Biochemist: The starting design is an antibody Fv against an AsnC/Lrp ligand binding domain-containing transcription regulator from Chloroflexota, possibly just one domain of it.

Target: MKAYVLVVANPGATKAVYAALSEVKGVTACHEVMGPYDIVAEIDVEDLADVPPILSDHIRTIPGVESTTSLVTFPE

Starting design: VH: EVQLLESGGGLVQPGGSLRLSCAASGFTSGDYMMHWVRQAPGKGLEWVSSISDDGSKTYYNYKVKGRFTISRDNSKNTLYLQMNSLRAEDTAVYYCARDEKYYIDIWGQGTMVTVSS VL: DIQMTQSPSSVSASVGDRVTITCRASQGISILLAWYQQKPGKAPKLLIYAASSLQSGVPSRFSGSGSGTDFTLTISSLQPEDFATYYCQQDLLWPLTFGQGTRLEIK

Modelled complex:
Amino acid sequence: MKAYVLVVANPGATKAVYAALSEVKGVTACHEVMGPYDIVAEIDVEDLADVPPILSDHIRTIPGVESTTSLVTFPE
Amino acid sequence: EVQLLESGGGLVQPGGSLRLSCAASGFTSGDYMMHWVRQAPGKGLEWVSSISDDGSKTYYNYKVKGRFTISRDNSKNTLYLQMNSLRAEDTAVYYCARDEKYYIDIWGQGTMVTVSS
Amino acid sequence: DIQMTQSPSSVSASVGDRVTITCRASQGISILLAWYQQKPGKAPKLLIYAASSLQSGVPSRFSGSGSGTDFTLTISSLQPEDFATYYCQQDLLWPLTFGQGTRLEIK
């Protein structure tokens, strides 16, 4: 099961936010994207369902993050 | 039985090189992030390096970055640590460790690296 | 970098005693903390993950608590086999960091 955190960065902050996301161990992938969001972060959540909200809350506190939206995949 | 077995440790002079190996058995190592963690004699645990499940991302302690290279061969279920430009402070037991996403659940028995003149 | 500070550095206790070891993180790590036991000459062994979850096969006398910056490992009734060094480890940010260890001696 995966969660995706869609990040909107403040103007000029995308590179700094991307670097800070790379420091988070639970973020298994991180991509700059085009569209209404600036960065998509991937979190793997197979056995610890409480951890994605914790990681999403931490990401929201990174300097330069304007907002976050979390998407959790259904179990396959 | 799930096991990790390190090898390749030994005595080496400062500036020398060693290559450590870690053989995984009882599970598919390619499904897991893997770590090297070291412990100097009489000292605590220190994280050294990590590599993602597919090998595409690597992470290093600042003390070893540029000198050590972590790699893996998932077809052989094996993790490696190439250690170059070794220093006395690198003297330690080196453990191979399996990541269960948010904690280390399996440790190898360790291999001793001694860096001395 | 997140610094992990354990207290006490060592403790002497008798079989049957309740022992508490603390771990403090230099910044909030929520519940992303693990406890390891290491006996002399052996590899570390996982006891507790996610601050309070007991690993399979670990005796129920071990328990963990805490969130944020302050964490506790408790052994409710010490047994002779609990003589070991205990480490906490944070799992939120790179670099991964361990506490300096707490050595537990049985009187």

How does the antibody sit?

Structural biologist: All structures and outcomes here are computed predictions, not measurements. Numbering runs sequentially along each chain, and antibody residues are marked heavy or light.

Target K25 forms salt bridges with heavy D99 and light D91, while light L92 and W94 make backbone-to-backbone hydrogen bonds with target K25 and E23, respectively. Heavy K101 pairs with target D44, heavy Y102 lies against a nonpolar patch, and light I31 rests on target I54.

Biochemist: What happens with heavy Y102->V?

Structural biologist: The tyrosine hydrogen-bonds to the backbone of target D44 and lies against target L48, V51 and L55. The variant is a far poorer predicted binder, so the parent sequence, our best so far, stands. No reliable pose emerges. Valine probably lacks the reach, and its side chain cannot hydrogen-bond.

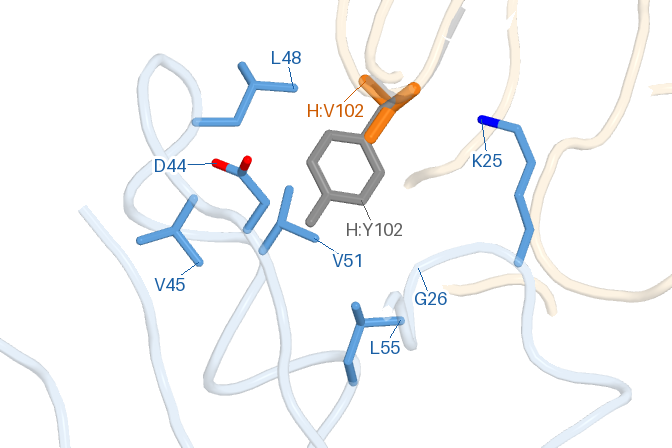
Heavy Y102->V is laid onto the parent's pose, with the old side chain gray, the new one orange, and target residues including D44, L48, V51 and L55 blue. Only one of the repeated predictions is pictured each time, with dashes for its possible hydrogen bonds; the description keeps to bonds found in a majority of the models.

Biochemist: How about heavy Y59->T with light Y49->H?

Structural biologist: Heavy Y59 has no consistent target contact, while light Y49, in the framework, touches target L48. The pair is predicted to boost binding, and both swaps enter the parent sequence. Neither new residue makes a steady contact. Heavy Y102 loses target L48, light L32 loses target V51, and heavy E100 now neighbors target E46 instead of D47. None of this clearly explains the gain.

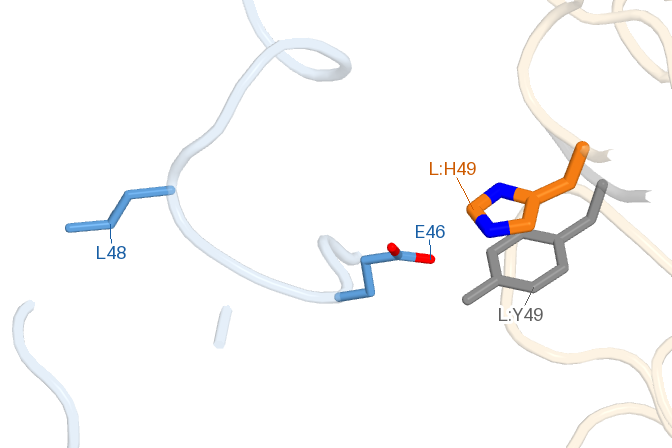
Light Y49->H is shown with target E46 and L48.

Biochemist: And heavy K101->Y with light S30->L and L92->W?

Structural biologist: Heavy K101 has a backbone hydrogen bond to target K25 and lies against target D44 and E46. Light S30 grazes target I54, and light L92 touches target H58 besides making its backbone bond. Together these swaps are predicted to diminish binding sharply, and none is kept.

Heavy Y101 meets target T28 and D44 without the K25 bond. Light L30 and W92 both reach target H58, the tryptophan also touching target V24 and keeping the backbone bond, while light L32 loses target I54. Added bulk or the lost positive charge may be responsible.

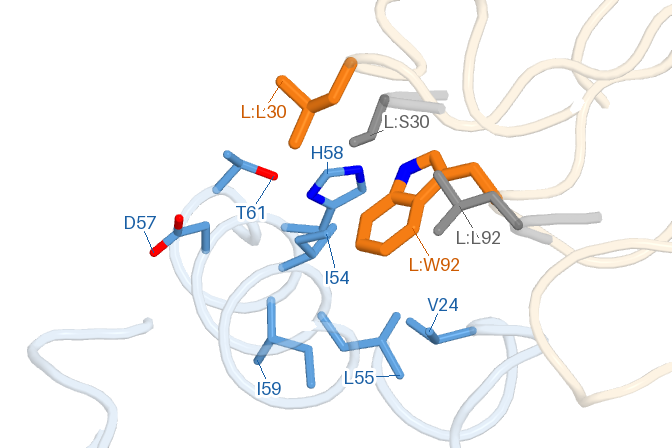
Light L92->W and S30->L appear with target residues including V24, I54 and H58.

Biochemist: What does light S30->N do?

Structural biologist: The serine only brushes target I54. With asparagine, the variant is a better predicted binder and becomes the parent sequence. Light N30 settles against I54, so a slightly longer side chain plausibly fills a gap.

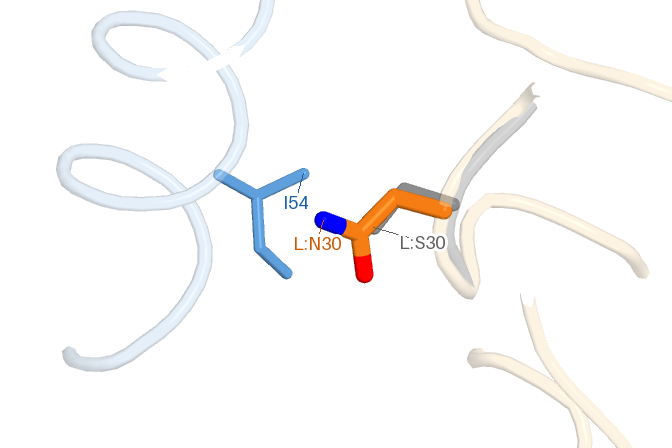
Light S30->N is shown beside target I54.

Biochemist: What about light G28->R with light N30->I?

Structural biologist: The glycine has no regular partner on the target, and the asparagine rests on target I54. This is a much poorer predicted binder and is set aside. It cannot be placed with confidence, so contacts cannot tell us which swap matters.

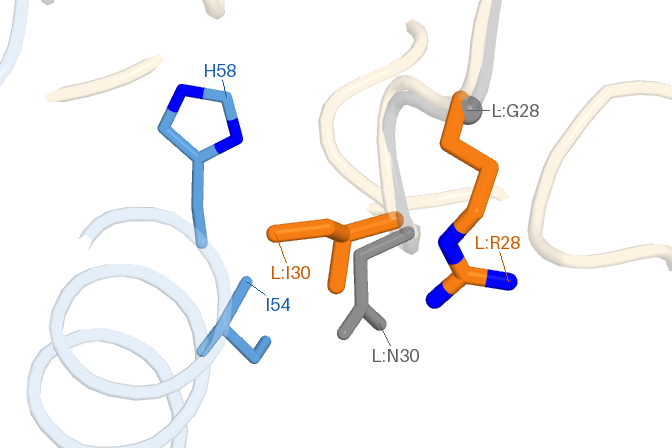
Light N30->I and G28->R are overlaid on the parent's pose near target I54 and H58.

Biochemist: And light G28->R alone?

Structural biologist: Again the glycine starts without a steady contact. The swap is predicted to diminish binding, though less than the pair, and is dropped. Arginine finds no lasting partner either; perhaps the loop benefits from glycine's flexibility.

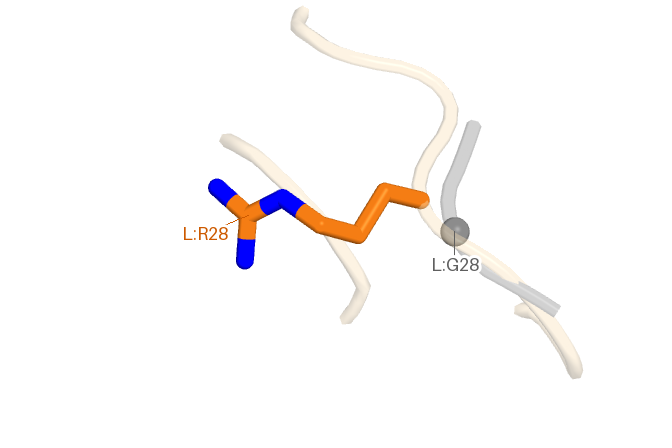
Light G28->R is shown with no target residue near enough to draw.

Biochemist: How does heavy E100->D fare?

Structural biologist: In this parent sequence, the glutamate sits near another negative charge, target D47. The variant is a poorer predicted binder and is not adopted. Aspartate has no stable contact, heavy Y102 picks up target P52, and heavy K101 loses its backbone bond to target K25. Rearranging the loop may cost more here than easing the repulsion gains.

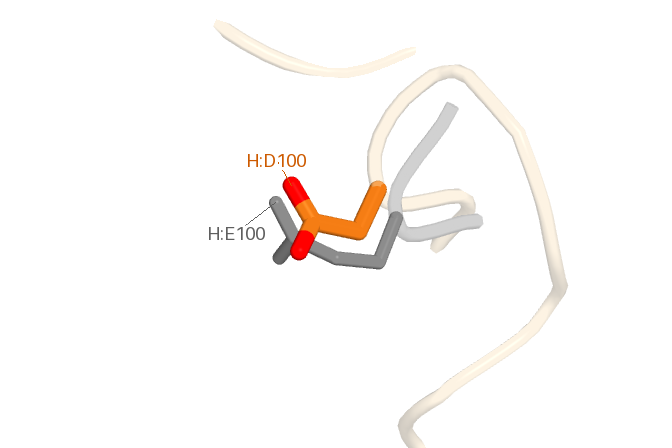
Heavy E100->D appears with no target residue in drawing range.

Biochemist: What comes of heavy Y102->G with light D91->V?

Structural biologist: The tyrosine bonds to target D44's backbone and covers target L48, V51 and L55; the aspartate lies against target K25 in a salt bridge. Replacing both is predicted to diminish binding greatly, leaving the parent sequence unchanged. There is no trustworthy pose. Two anchors are probably lost, though their shares cannot be separated.

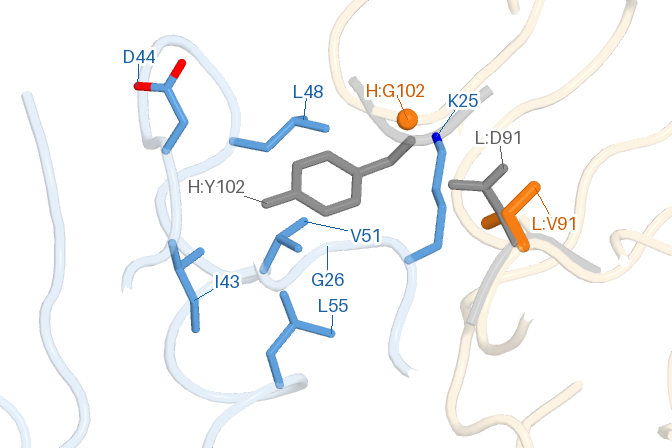
Heavy Y102->G and light D91->V are laid onto the parent's pose near target K25, D44, L48, V51 and L55.

Biochemist: Suppose heavy E100->D comes with light N30->I and I31->S?

Structural biologist: Heavy E100 is near target D47, and both light residues touch target I54. The combination is a better predicted binder, and all three swaps carry forward.

The pose shifts. Light I30 covers target P53 and I54, while light S31 and heavy D100 have no steady contacts. Heavy Y102 now hydrogen-bonds to target M1's backbone and to target D44, which it also presses against. Heavy K101 gives up its contacts with target K25, D44 and E46.

Isoleucine plausibly suits that nonpolar helix surface, and a smaller neighbor may give it room. Two of these swaps appear in poorer variants, so context seems to matter, and no single swap earns the credit.

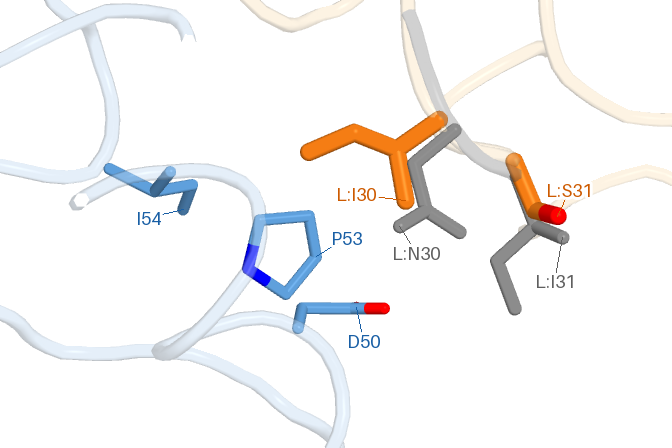
Light N30->I and I31->S are shown near target D50, P53 and I54, with the old binder laid onto the new pose.

Biochemist: What about heavy M33->Y with heavy D99->M?

Structural biologist: Heavy M33 skims target K25, and heavy D99 forms a salt bridge with it. The result is a far poorer predicted binder, so neither swap stays. The antibody sits differently, with heavy M99 against target P36 and heavy Y33 just reaching it. Losing a charge partner for K25 may release the earlier pose.

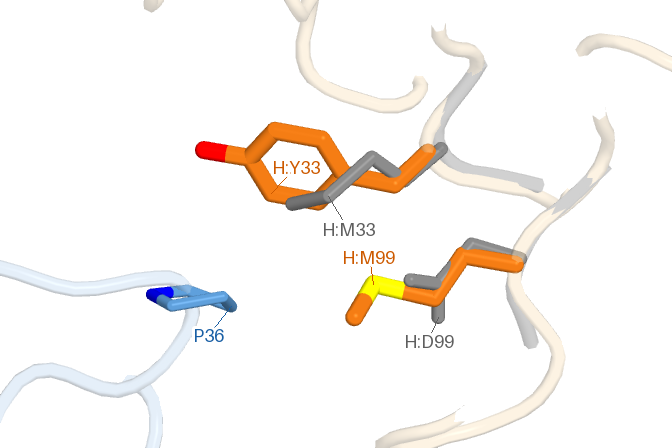
Heavy D99->M and M33->Y appear by target P36, with the old binder laid onto the new pose.

Biochemist: And heavy D99->T and Y102->D with light L92->V?

Structural biologist: Heavy D99 pairs with target K25. Heavy Y102 bonds to target M1 and D44 and lies along target D44, V45 and E46. Light L92 bonds to target K25's backbone and touches target H58. These swaps are predicted to diminish binding severely and are discarded. No dependable pose results. Likely causes include the missing salt bridge and a new acid facing an acidic surface.

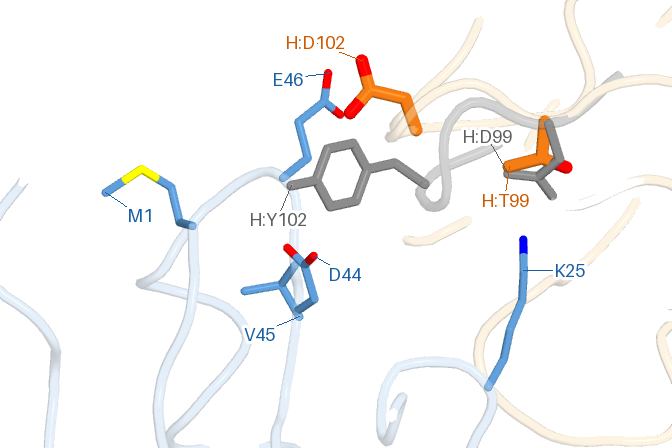
Heavy Y102->D and D99->T are overlaid on the parent's pose with target M1, K25, D44, V45 and E46.

Biochemist: What does heavy Y102->R do?

Structural biologist: It replaces the ring that spans target D44 to E46 and bonds to target M1 and D44. The variant is a much poorer predicted binder, so tyrosine stays. Arginine forms a salt bridge with D44 and still touches V45 and E46, but the M1 bond is gone, as is heavy K57's hydrogen bond to target V27's backbone. Complementary charge apparently cannot replace tyrosine's shape and hydrogen bonding.

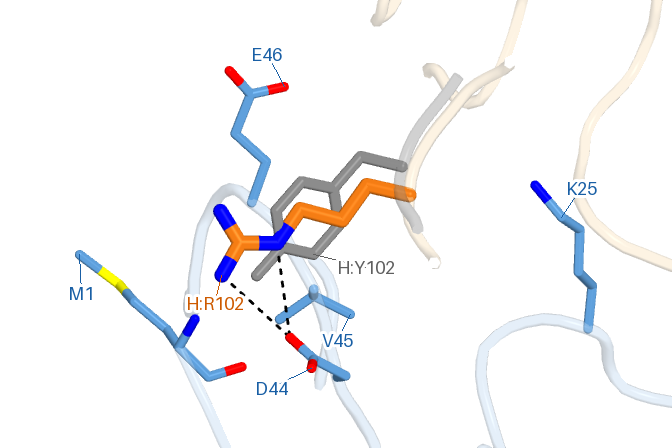
Heavy Y102->R is shown among target M1, K25, D44, V45 and E46.

Biochemist: How about light I30->M with light L93->Y?

Structural biologist: The isoleucine covers target P53 and I54, and the leucine touches target V24. This pair is predicted to diminish binding markedly and is not kept. Methionine meets target I54 and H58, while tyrosine lies on target E23 and V24 and hydrogen-bonds to H58.

The pose shifts, and heavy K101 regains its salt bridge with target D44. Heavy Y102 trades its two hydrogen bonds for one to D44's backbone, and heavy K57 loses target V27. The new side chains may push the antibody out of a more favorable fit.

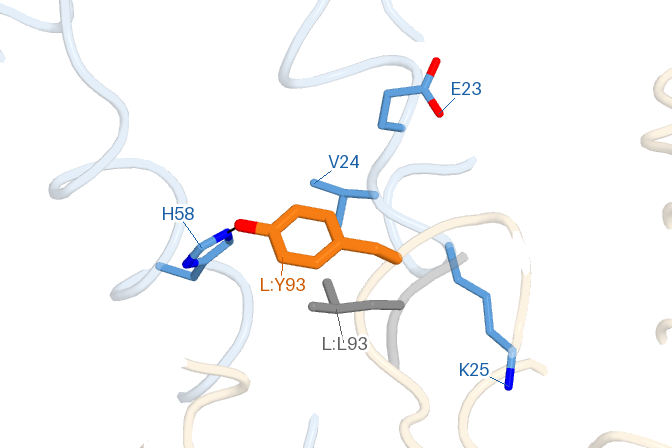
Light L93->Y appears with target E23, V24, K25 and H58.

Biochemist: What happens on reverting with light H49->Y?

Structural biologist: The histidine now hydrogen-bonds to target E46. The reversion gives a poorer predicted binder, so histidine remains. Tyrosine only grazes E46, although heavy Y102 gains a backbone bond to target K25. The smaller ring probably places its polar group better in this pose.

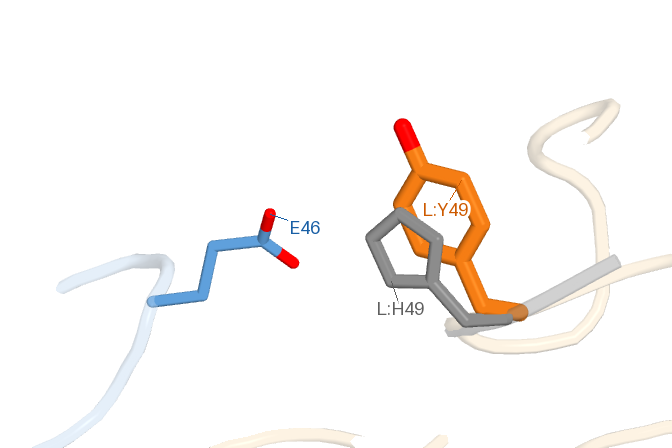
Light H49->Y is shown beside target E46.

Biochemist: And light L32->F with light W94->F?

Structural biologist: The leucine brushes target D50. The tryptophan lies against target E23 and K25 and bonds backbone to backbone with E23. Predicted binding is about the same, and the parent sequence stands. Light F94 preserves those contacts, and light F32 reaches target V45, D50 and I54. Heavy K57 also gains target S22, and light L92 gains target I54. The extra contacts bring no clear benefit, though the swaps could offset each other.

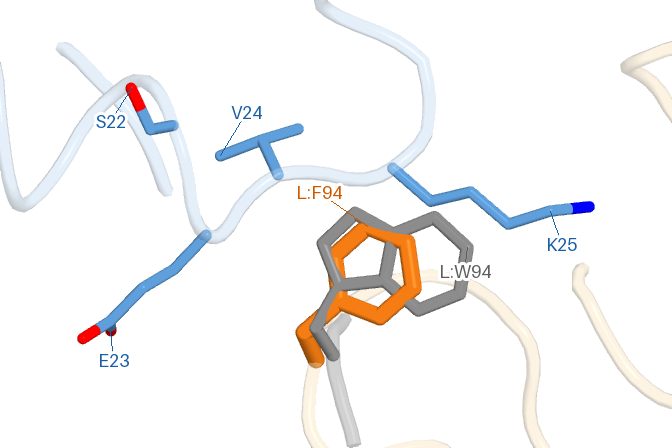
Light W94->F appears with target S22, E23, V24 and K25.

Biochemist: Which design is best overall?

Structural biologist: The one carrying heavy Y59->T and E100->D with light S30->I, I31->S and Y49->H. It is a far better predicted binder than the start, with a confidently modelled interface.

Final design: VH: EVQLLESGGGLVQPGGSLRLSCAASGFTSGDYMMHWVRQAPGKGLEWVSSISDDGSKTTYNYKVKGRFTISRDNSKNTLYLQMNSLRAEDTAVYYCARDDKYYIDIWGQGTMVTVSS VL: DIQMTQSPSSVSASVGDRVTITCRASQGIISLLAWYQQKPGKAPKLLIHAASSLQSGVPSRFSGSGSGTDFTLTISSLQPEDFATYYCQQDLLWPLTFGQGTRLEIK

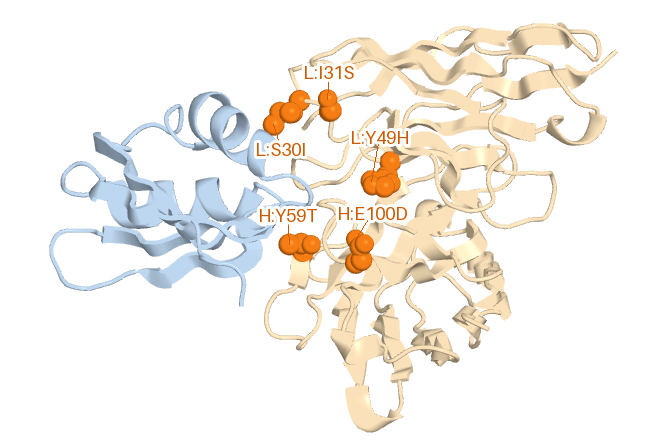
The whole final complex is shown with the target pale blue, the binder pale orange, and side chains that differ from the start as orange spheres.

Biochemist: So what does this target want from a binder?

Structural biologist: The predictions favor acids at heavy 99 and light 91 around target K25, with backbone bonds from light 92 and 94 to target K25 and E23, and heavy K57 reaching target V27. They favor tyrosine at heavy 102 against target D44 to E46, and histidine at light 49 for E46. Over target P53 and I54, they favor isoleucine at light 30 when it comes with light S31 and heavy D100.

They disfavor valine or arginine at heavy 102 and arginine at light 28. Removing K25's acidic partners or putting large aromatics at light 92 or 93 also looks unfavorable, although that evidence comes only from combined swaps.